# Reviewing a minibinder against a streptococcal TetR regulator

A valine flanked by two prolines marks this site on a TetR family transcriptional regulator from Streptococcus. Its largely nonpolar loop lies beside helices bearing both charged and hydrophobic side chains. All structures and binding effects described here are predictions, not measurements.

Target sequence: MAKTTRQRIITAFFRLAEKEPLRSNFSFSEIAKEAGIARQTIYRNHYNSSEEIILDIHQEIDHKISSRLAHFEGNGKEAIAFFASEIIPLLYQDKLWLRYLYSTAADPTWRPFLKRHYRHWLSQHLHINGNMADLDQQLALDIVVTTMLAIIESWITQPVPVPPELFGEQFKKIVGHALVDFVSEDEKDS

Starting binder: MREREYTEEEALRYLEELAREYRLPPKALENVARQIRQNPDKRPKIVESYVEYAREREELRRQ

A model of the two together, with the target as the first chain:
Amino acid sequence: MAKTTRQRIITAFFRLAEKEPLRSNFSFSEIAKEAGIARQTIYRNHYNSSEEIILDIHQEIDHKISSRLAHFEGNGKEAIAFFASEIIPLLYQDKLWLRYLYSTAADPTWRPFLKRHYRHWLSQHLHINGNMADLDQQLALDIVVTTMLAIIESWITQPVPVPPELFGEQFKKIVGHALVDFVSEDEKDS
Amino acid sequence: MREREYTEEEALRYLEELAREYRLPPKALENVARQIRQNPDKRPKIVESYVEYAREREELRRQ
């Protein structure tokens, strides 16, 4: 399959990130050289800065998820089932990009972007409270979104993530149990 | 159209061949081998996932 210029630029960005995992300041010159594309072509046709490349990556991943979430209606139990069946497969489609976004320093804005964006969605679509633990509502919302994001990060960064058909079922079980349910004293209880 | 079926041993052997051919990290093979052992009913999907992983890493190296 022929790759678009956009795809080549983004692939070059992630190749640089893999080569220098602790670095976060790749220049257009470096990205252009890695992609084999003239820097002027990038400026004219695609991006004015490295930050625009990062924004485009965010929007590509988020567009699929947001399009699916836009019409969700239901309670929390239905939301968990919906997430397992509709959202987890979409995340899996982008597992290569997600691995580098989580595992390298190339985009330090990635986790703040996810938290802000999906915290907002949760606040608009579900009633979330922390009454069972005497938590104020804003703290409860923060805990829920952060926990959900941490579950996804733990899965998608595995080398190799389990397939979405399997993880969707595991996800429903994970969110249906308390953290203490993961604790065992010996191998037979786990 | 029938998915490829694997015994545990067939799946693990194929994964080892892929890891050698594509020079994949030992940690990835360890994790996927565990998935194969723990999920006998999902072996075709797990193998497919590893093949896709190998192809994605090869594509990244070439691009």

That valine, the target's Val160, initially meets the binder's second and third helices. The third helix continues past the target's Lys95 toward Arg15 and Tyr100. Each candidate is made from and compared with the parent, the best design so far. All mutations are in the binder.

## Tyrosine 53 to threonine, arginine 61 to glutamate

This candidate is a poorer predicted binder. In the parent's third helix, Tyr53 rests against the target's Val160, while Arg61 only grazes the target's Arg15. Losing the ring may uncover the valine, but the candidate cannot be placed reliably, so neither mutation can be singled out.

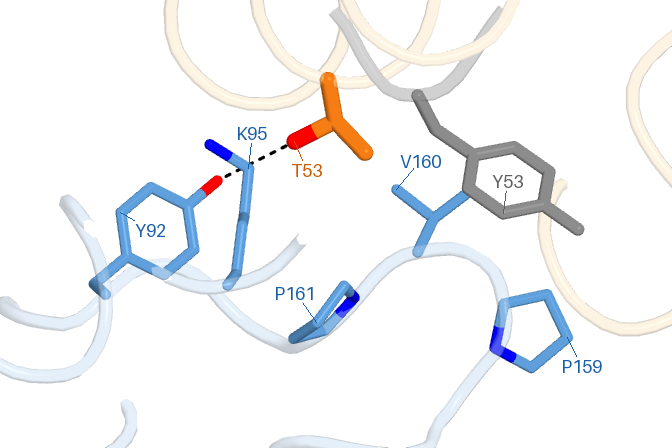
Tyrosine 53 to threonine near the target's Lys95 and Val160, with the old side chain gray, the new one orange and target residues blue. The close-ups each come from a single predicted structure, whose polar contacts are dashed; the text follows the consensus of the predictions, so the two can differ.

## Glutamine 35 to methionine

Predicted binding is about the same. On the second helix, methionine keeps glutamine's contact with the target's Val162 but loses its hydrogen bond to the Val160 backbone. That bond seems dispensable here, perhaps offset by nonpolar packing. The parent stays.

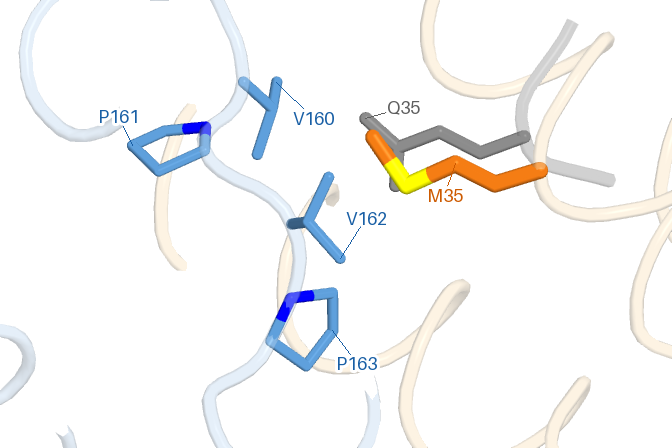
Glutamine 35 to methionine beside the target's Val160 and Val162.

## Alanine 28 to valine, tyrosine 53 to glycine, leucine 60 to methionine

The result is a far poorer predicted binder. The parent's Ala28, on the second helix, skims the target's Val160 loop, and Leu60, late in the third, meets the target's Arg15 and Tyr100. Glycine removes the ring at 53 and may loosen the helix, although without a dependable pose the cause remains open.

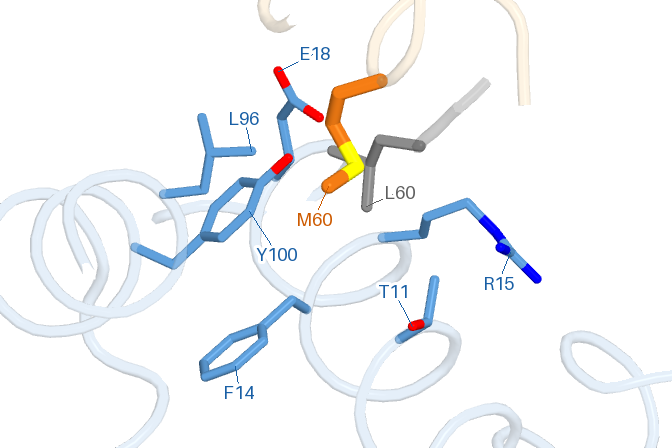
Leucine 60 to methionine near the target's Arg15, Leu96 and Tyr100.

## Glutamate 59 to tryptophan, glutamine 63 to tryptophan

These mutations leave predicted binding essentially level. Near the third helix's end, Trp59 trades a salt bridge with the target's Lys3 for a backbone hydrogen bond to it and wider packing that reaches Gln7 and Leu96. Terminal residue 63 loses its backbone hydrogen bond to the target's Arg15. Gains and losses may cancel, and neither tryptophan is kept.

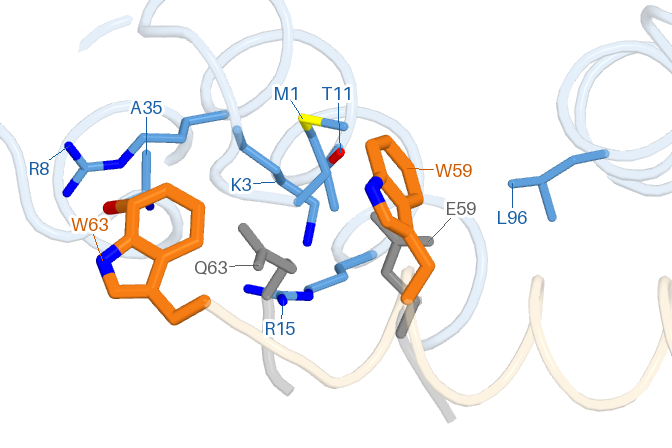
Glutamate 59 and glutamine 63 to tryptophan near the target's Lys3, Arg15 and Leu96.

## Leucine 60 to phenylalanine, arginine 61 to tyrosine

Together these make a better predicted binder. Phe60 retains leucine's contacts and adds the target's Thr11, Phe14 and Leu96, suggesting that a flat ring fills this mostly hydrophobic pocket more fully. Tyr61 lies against the target's Glu18 and hydrogen bonds to it, where arginine contributed little contact. Either may help, and both enter the new parent.

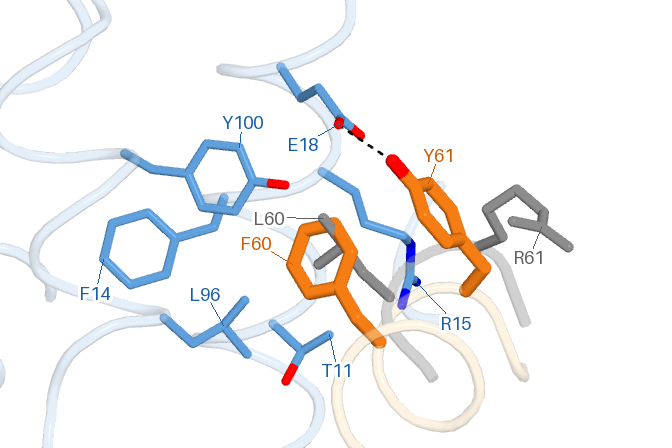
Leucine 60 to phenylalanine and arginine 61 to tyrosine among the target's Phe14, Arg15, Glu18 and Tyr100.

## Asparagine 31 to glutamine, glutamate 59 to aspartate, tyrosine 61 to leucine

A poorer predicted binder results. Gln31 reaches farther from the second helix, hydrogen bonding to the target's Gln158 and Val160 backbone. However, the shorter Asp59 stops packing against the target's Lys3, Leu61 gives up Glu18, and the binder's Glu52 loses its salt bridge to Lys95. The losses plausibly outweigh the new bonds.

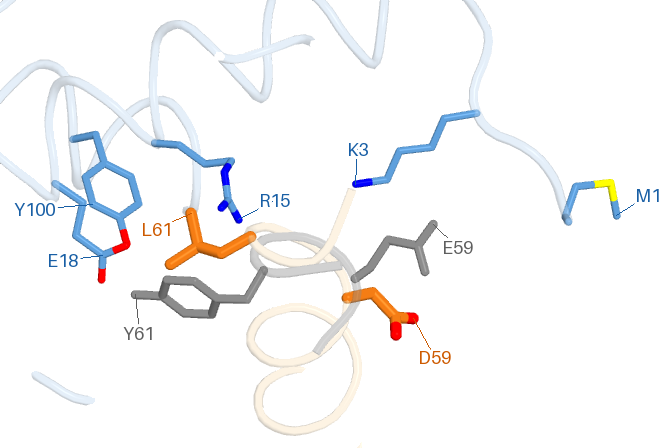
Tyrosine 61 to leucine and glutamate 59 to aspartate near the target's Lys3, Arg15 and Glu18.

## Lysine 42 to tryptophan, proline 44 to lysine, tyrosine 50 to phenylalanine

This combination is a far better predicted binder. In the loop before the third helix, Trp42 covers the target's Glu165 as well as Leu166, which lysine already touched. Within the helix, residue 44 remains off the interface and Phe50 preserves tyrosine's contact with the target's Val160. The binder's Asn31 also gains a hydrogen bond to that valine's backbone. The broad indole is a plausible contributor, though not isolated here. All three mutations carry forward.

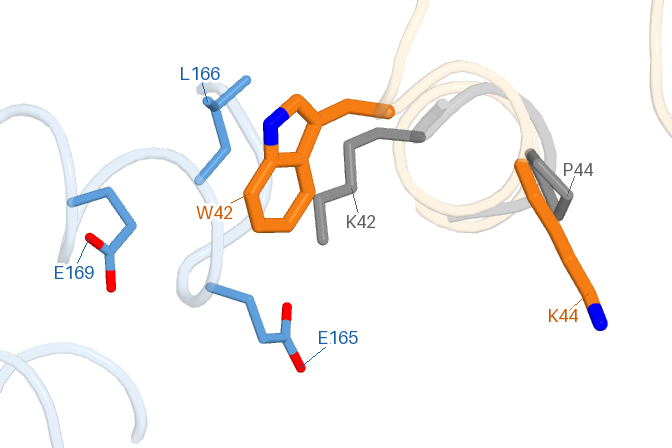
Lysine 42 to tryptophan and proline 44 to lysine, with the target's Glu165, Leu166 and Glu169.

## Asparagine 31 to serine

The candidate is neither a better nor a poorer predicted binder. Serine still touches the target's Pro159 but loses the hydrogen bond to Val160. The binder's Lys27 now also meets Pro159, which may compensate. Asn31 stays.

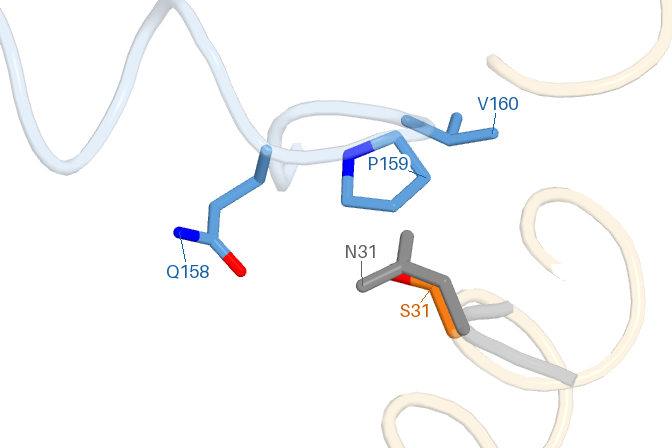
Asparagine 31 to serine beside the target's Pro159 and Val160.

## Arginine 43 to asparagine

This single mutation gives a better predicted binder and becomes the parent. Neither side chain, at the start of the third helix, makes lasting contact with the target, so the contacts do not explain the gain.

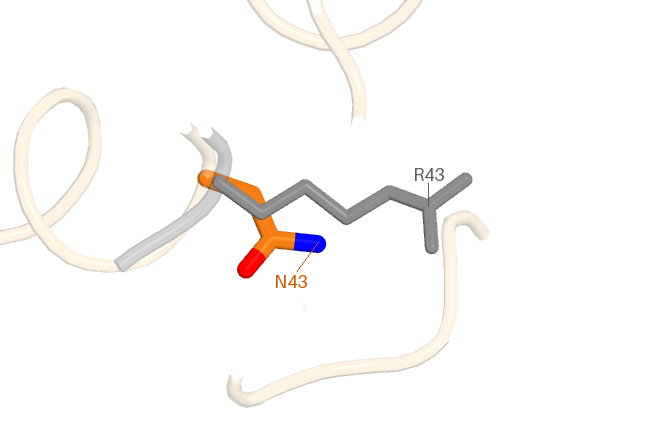
Arginine 43 to asparagine, with no target residue close enough to draw.

## Glutamine 35 to leucine, tyrosine 53 to leucine, phenylalanine 60 to tryptophan

Here the candidate is a far poorer predicted binder. Leu35 cannot hydrogen bond to the target's Val160 as glutamine does, while Leu53 still touches that valine and adds Lys95. Trp60 extends to the target's Trp97, but its neighbors Glu59 and Tyr61 stop packing against Lys3 and Glu18. The larger ring may displace the helix end, though the other mutations could share the blame.

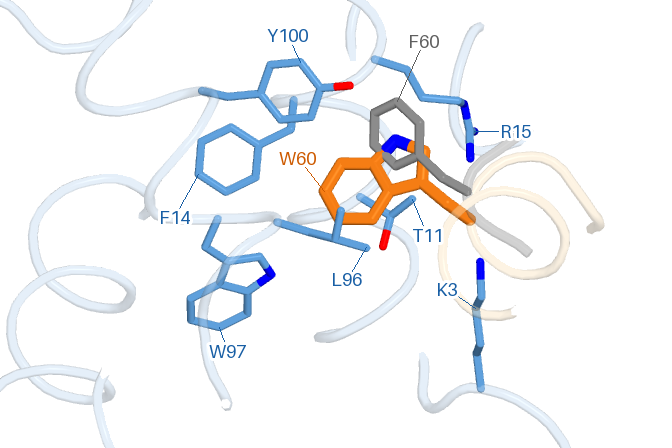
Phenylalanine 60 to tryptophan among the target's Phe14, Leu96, Trp97 and Tyr100.

## Glutamine 35 to methionine, asparagine 39 to methionine

The pair yields a far poorer predicted binder, in a different pose. Met35 leaves the target's Val160 and Val162 for Pro163 and Leu166. In the following loop, Met39 spreads from the target's Leu166 to Glu165 and Glu169. Since Met35 alone was tolerated in an earlier parent, Met39, the pairing or the changed background may be responsible.

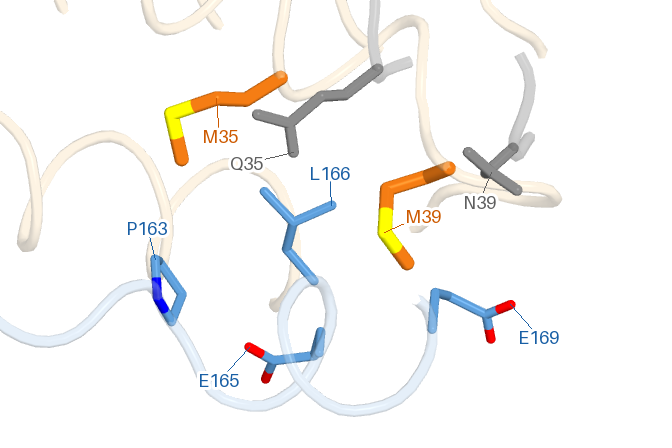
Glutamine 35 and asparagine 39 to methionine near the target's Pro163 and Leu166, with the old binder laid onto the new pose.

## Serine 49 to alanine, glutamate 56 to aspartate, glutamine 63 to leucine

Predicted binding hardly moves. Along the third helix, Ala49 keeps the contact with the target's Pro163, and Asp56 keeps the salt bridge to Lys95, consistent with charge mattering more than length. Leu63 settles against the target's Arg15 and Ala35, where glutamine made only glancing contact, without evident benefit. The parent stands.

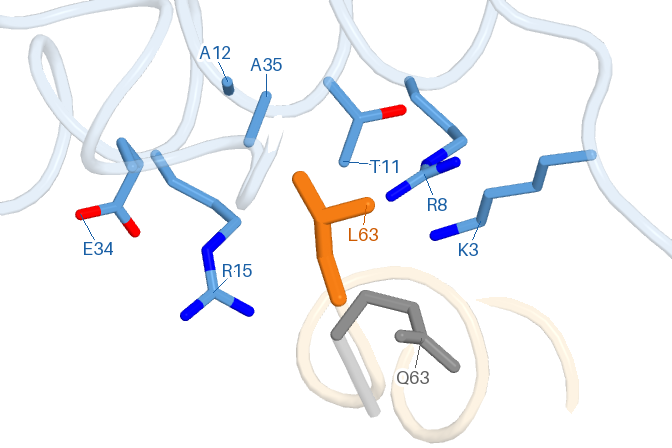
Glutamine 63 to leucine near the target's Arg15 and Ala35.

## Phenylalanine 60 to tyrosine

One added hydroxyl makes a far poorer predicted binder. Residue 60 abandons the pocket around the target's Phe14 and Leu96 and ends up against Pro159, while the binder's Glu59 no longer packs against Lys3. The pocket probably lacks either room or a bonding partner for the hydroxyl.

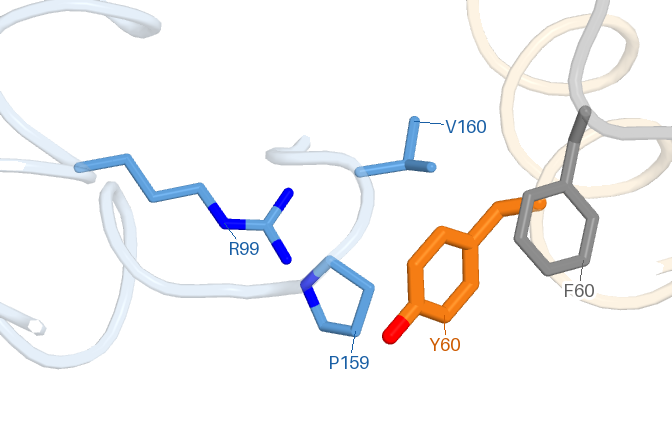
Phenylalanine 60 to tyrosine near the target's Pro159 and Val160, with the old binder laid onto the new pose.

## Tryptophan 42 to threonine

With threonine, the design is a poorer predicted binder. The small side chain loses the target's Glu165 and scarcely reaches Leu166. This lone mutation supports the inference that tryptophan helps by covering that surface.

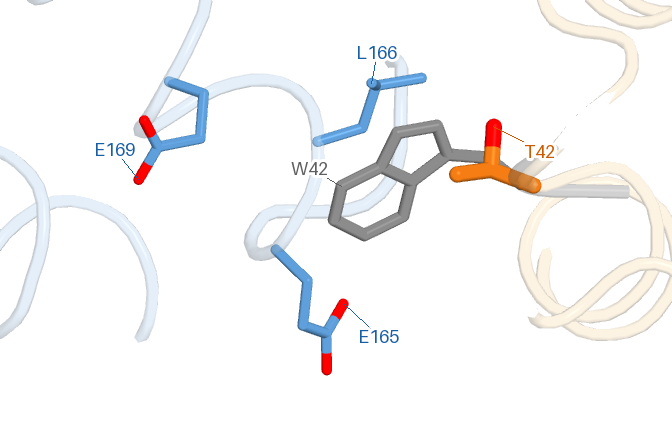
Tryptophan 42 to threonine beside the target's Glu165 and Leu166.

## Glutamine 35 to methionine, phenylalanine 60 to alanine

This candidate is a far poorer predicted binder. Met35 lies against the target's Val160 and Val162 without glutamine's hydrogen bond, and Ala60 keeps none of phenylalanine's contacts. The vacated pocket is the likelier cause, although Met35 has not been tested alone in this parent.

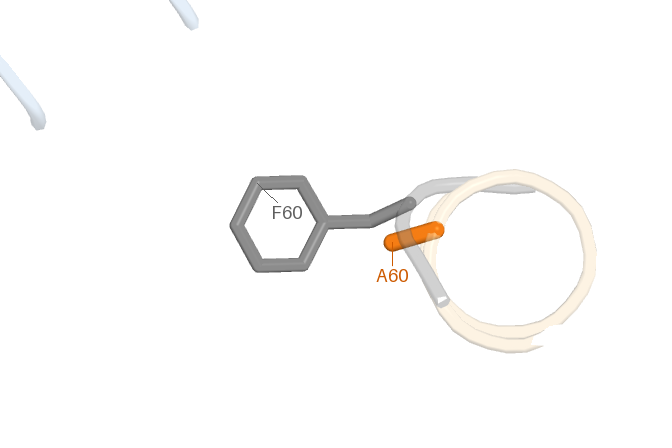
Phenylalanine 60 to alanine, with the old binder laid onto the new pose and no target residue close enough to draw.

## Asparagine 31 to tryptophan, tryptophan 42 to lysine, lysine 45 to glutamine

These mutations produce a far poorer predicted binder. Trp31 spreads over the target's Gln158, Pro159 and Val160 but loses asparagine's hydrogen bond. Lys42 only brushes the target's Leu166, and neutral Gln45, early in the third helix, forfeits packing against Pro163 and a salt bridge to Glu165. A weakened hold around Glu165 and Leu166 would fit the threonine result.

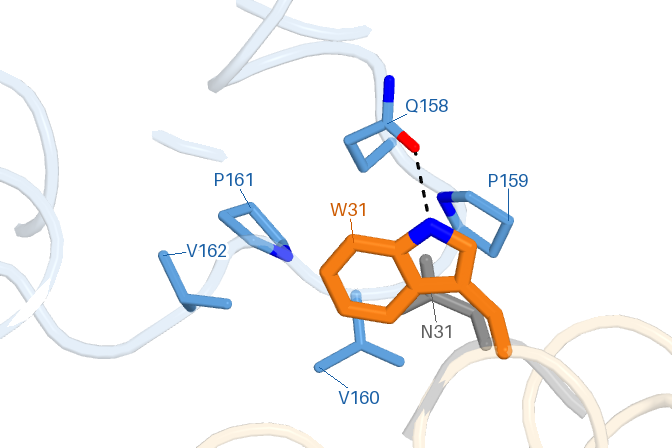
Asparagine 31 to tryptophan beside the target's Gln158, Pro159 and Val160.

## What this target wants from a binder

The best design carries Trp42, Asn43, Lys44, Phe50, Phe60 and Tyr61. It is a far better predicted binder than the start, with a confidently modelled interface.

Best binder: MREREYTEEEALRYLEELAREYRLPPKALENVARQIRQNPDWNKKIVESFVEYAREREEFYRQ

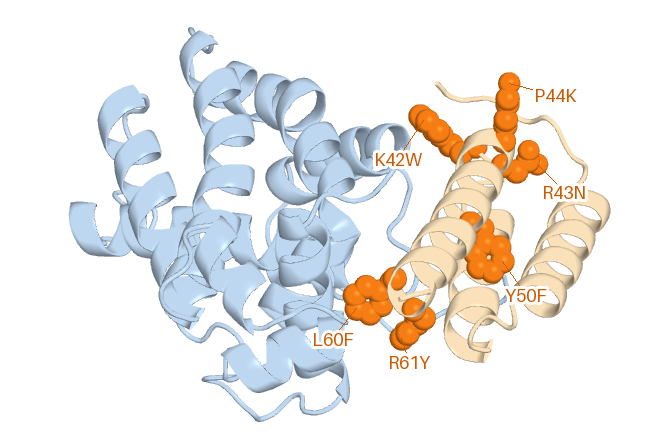
The whole final complex, with the target pale blue, the binder pale orange and side chains that differ from the start as orange spheres.

The predictions favor phenylalanine at binder position 60, in the pocket formed by the target's Thr11, Phe14, Arg15, Leu96 and Tyr100, and tryptophan at 42, over Glu165 and Leu166. Asparagine is favored over arginine at 43 for reasons the contacts leave unexplained.

Less directly, they favor binder aromatics at 50 and 53 against the target's Val160, tyrosine at 61 for Glu18, lysine at 45 for Glu165, and acids at 52 and 56 for Lys95. The binder's Asn31 and Gln35 hydrogen bond to the Val160 backbone, though each tolerates a replacement tested alone.

They argue against tyrosine at 60, a small residue at 42 and paired methionines at 35 and 39. Alanine or tryptophan at 60 and loss of the ring at 53 also warrant caution, although these appear only alongside other mutations.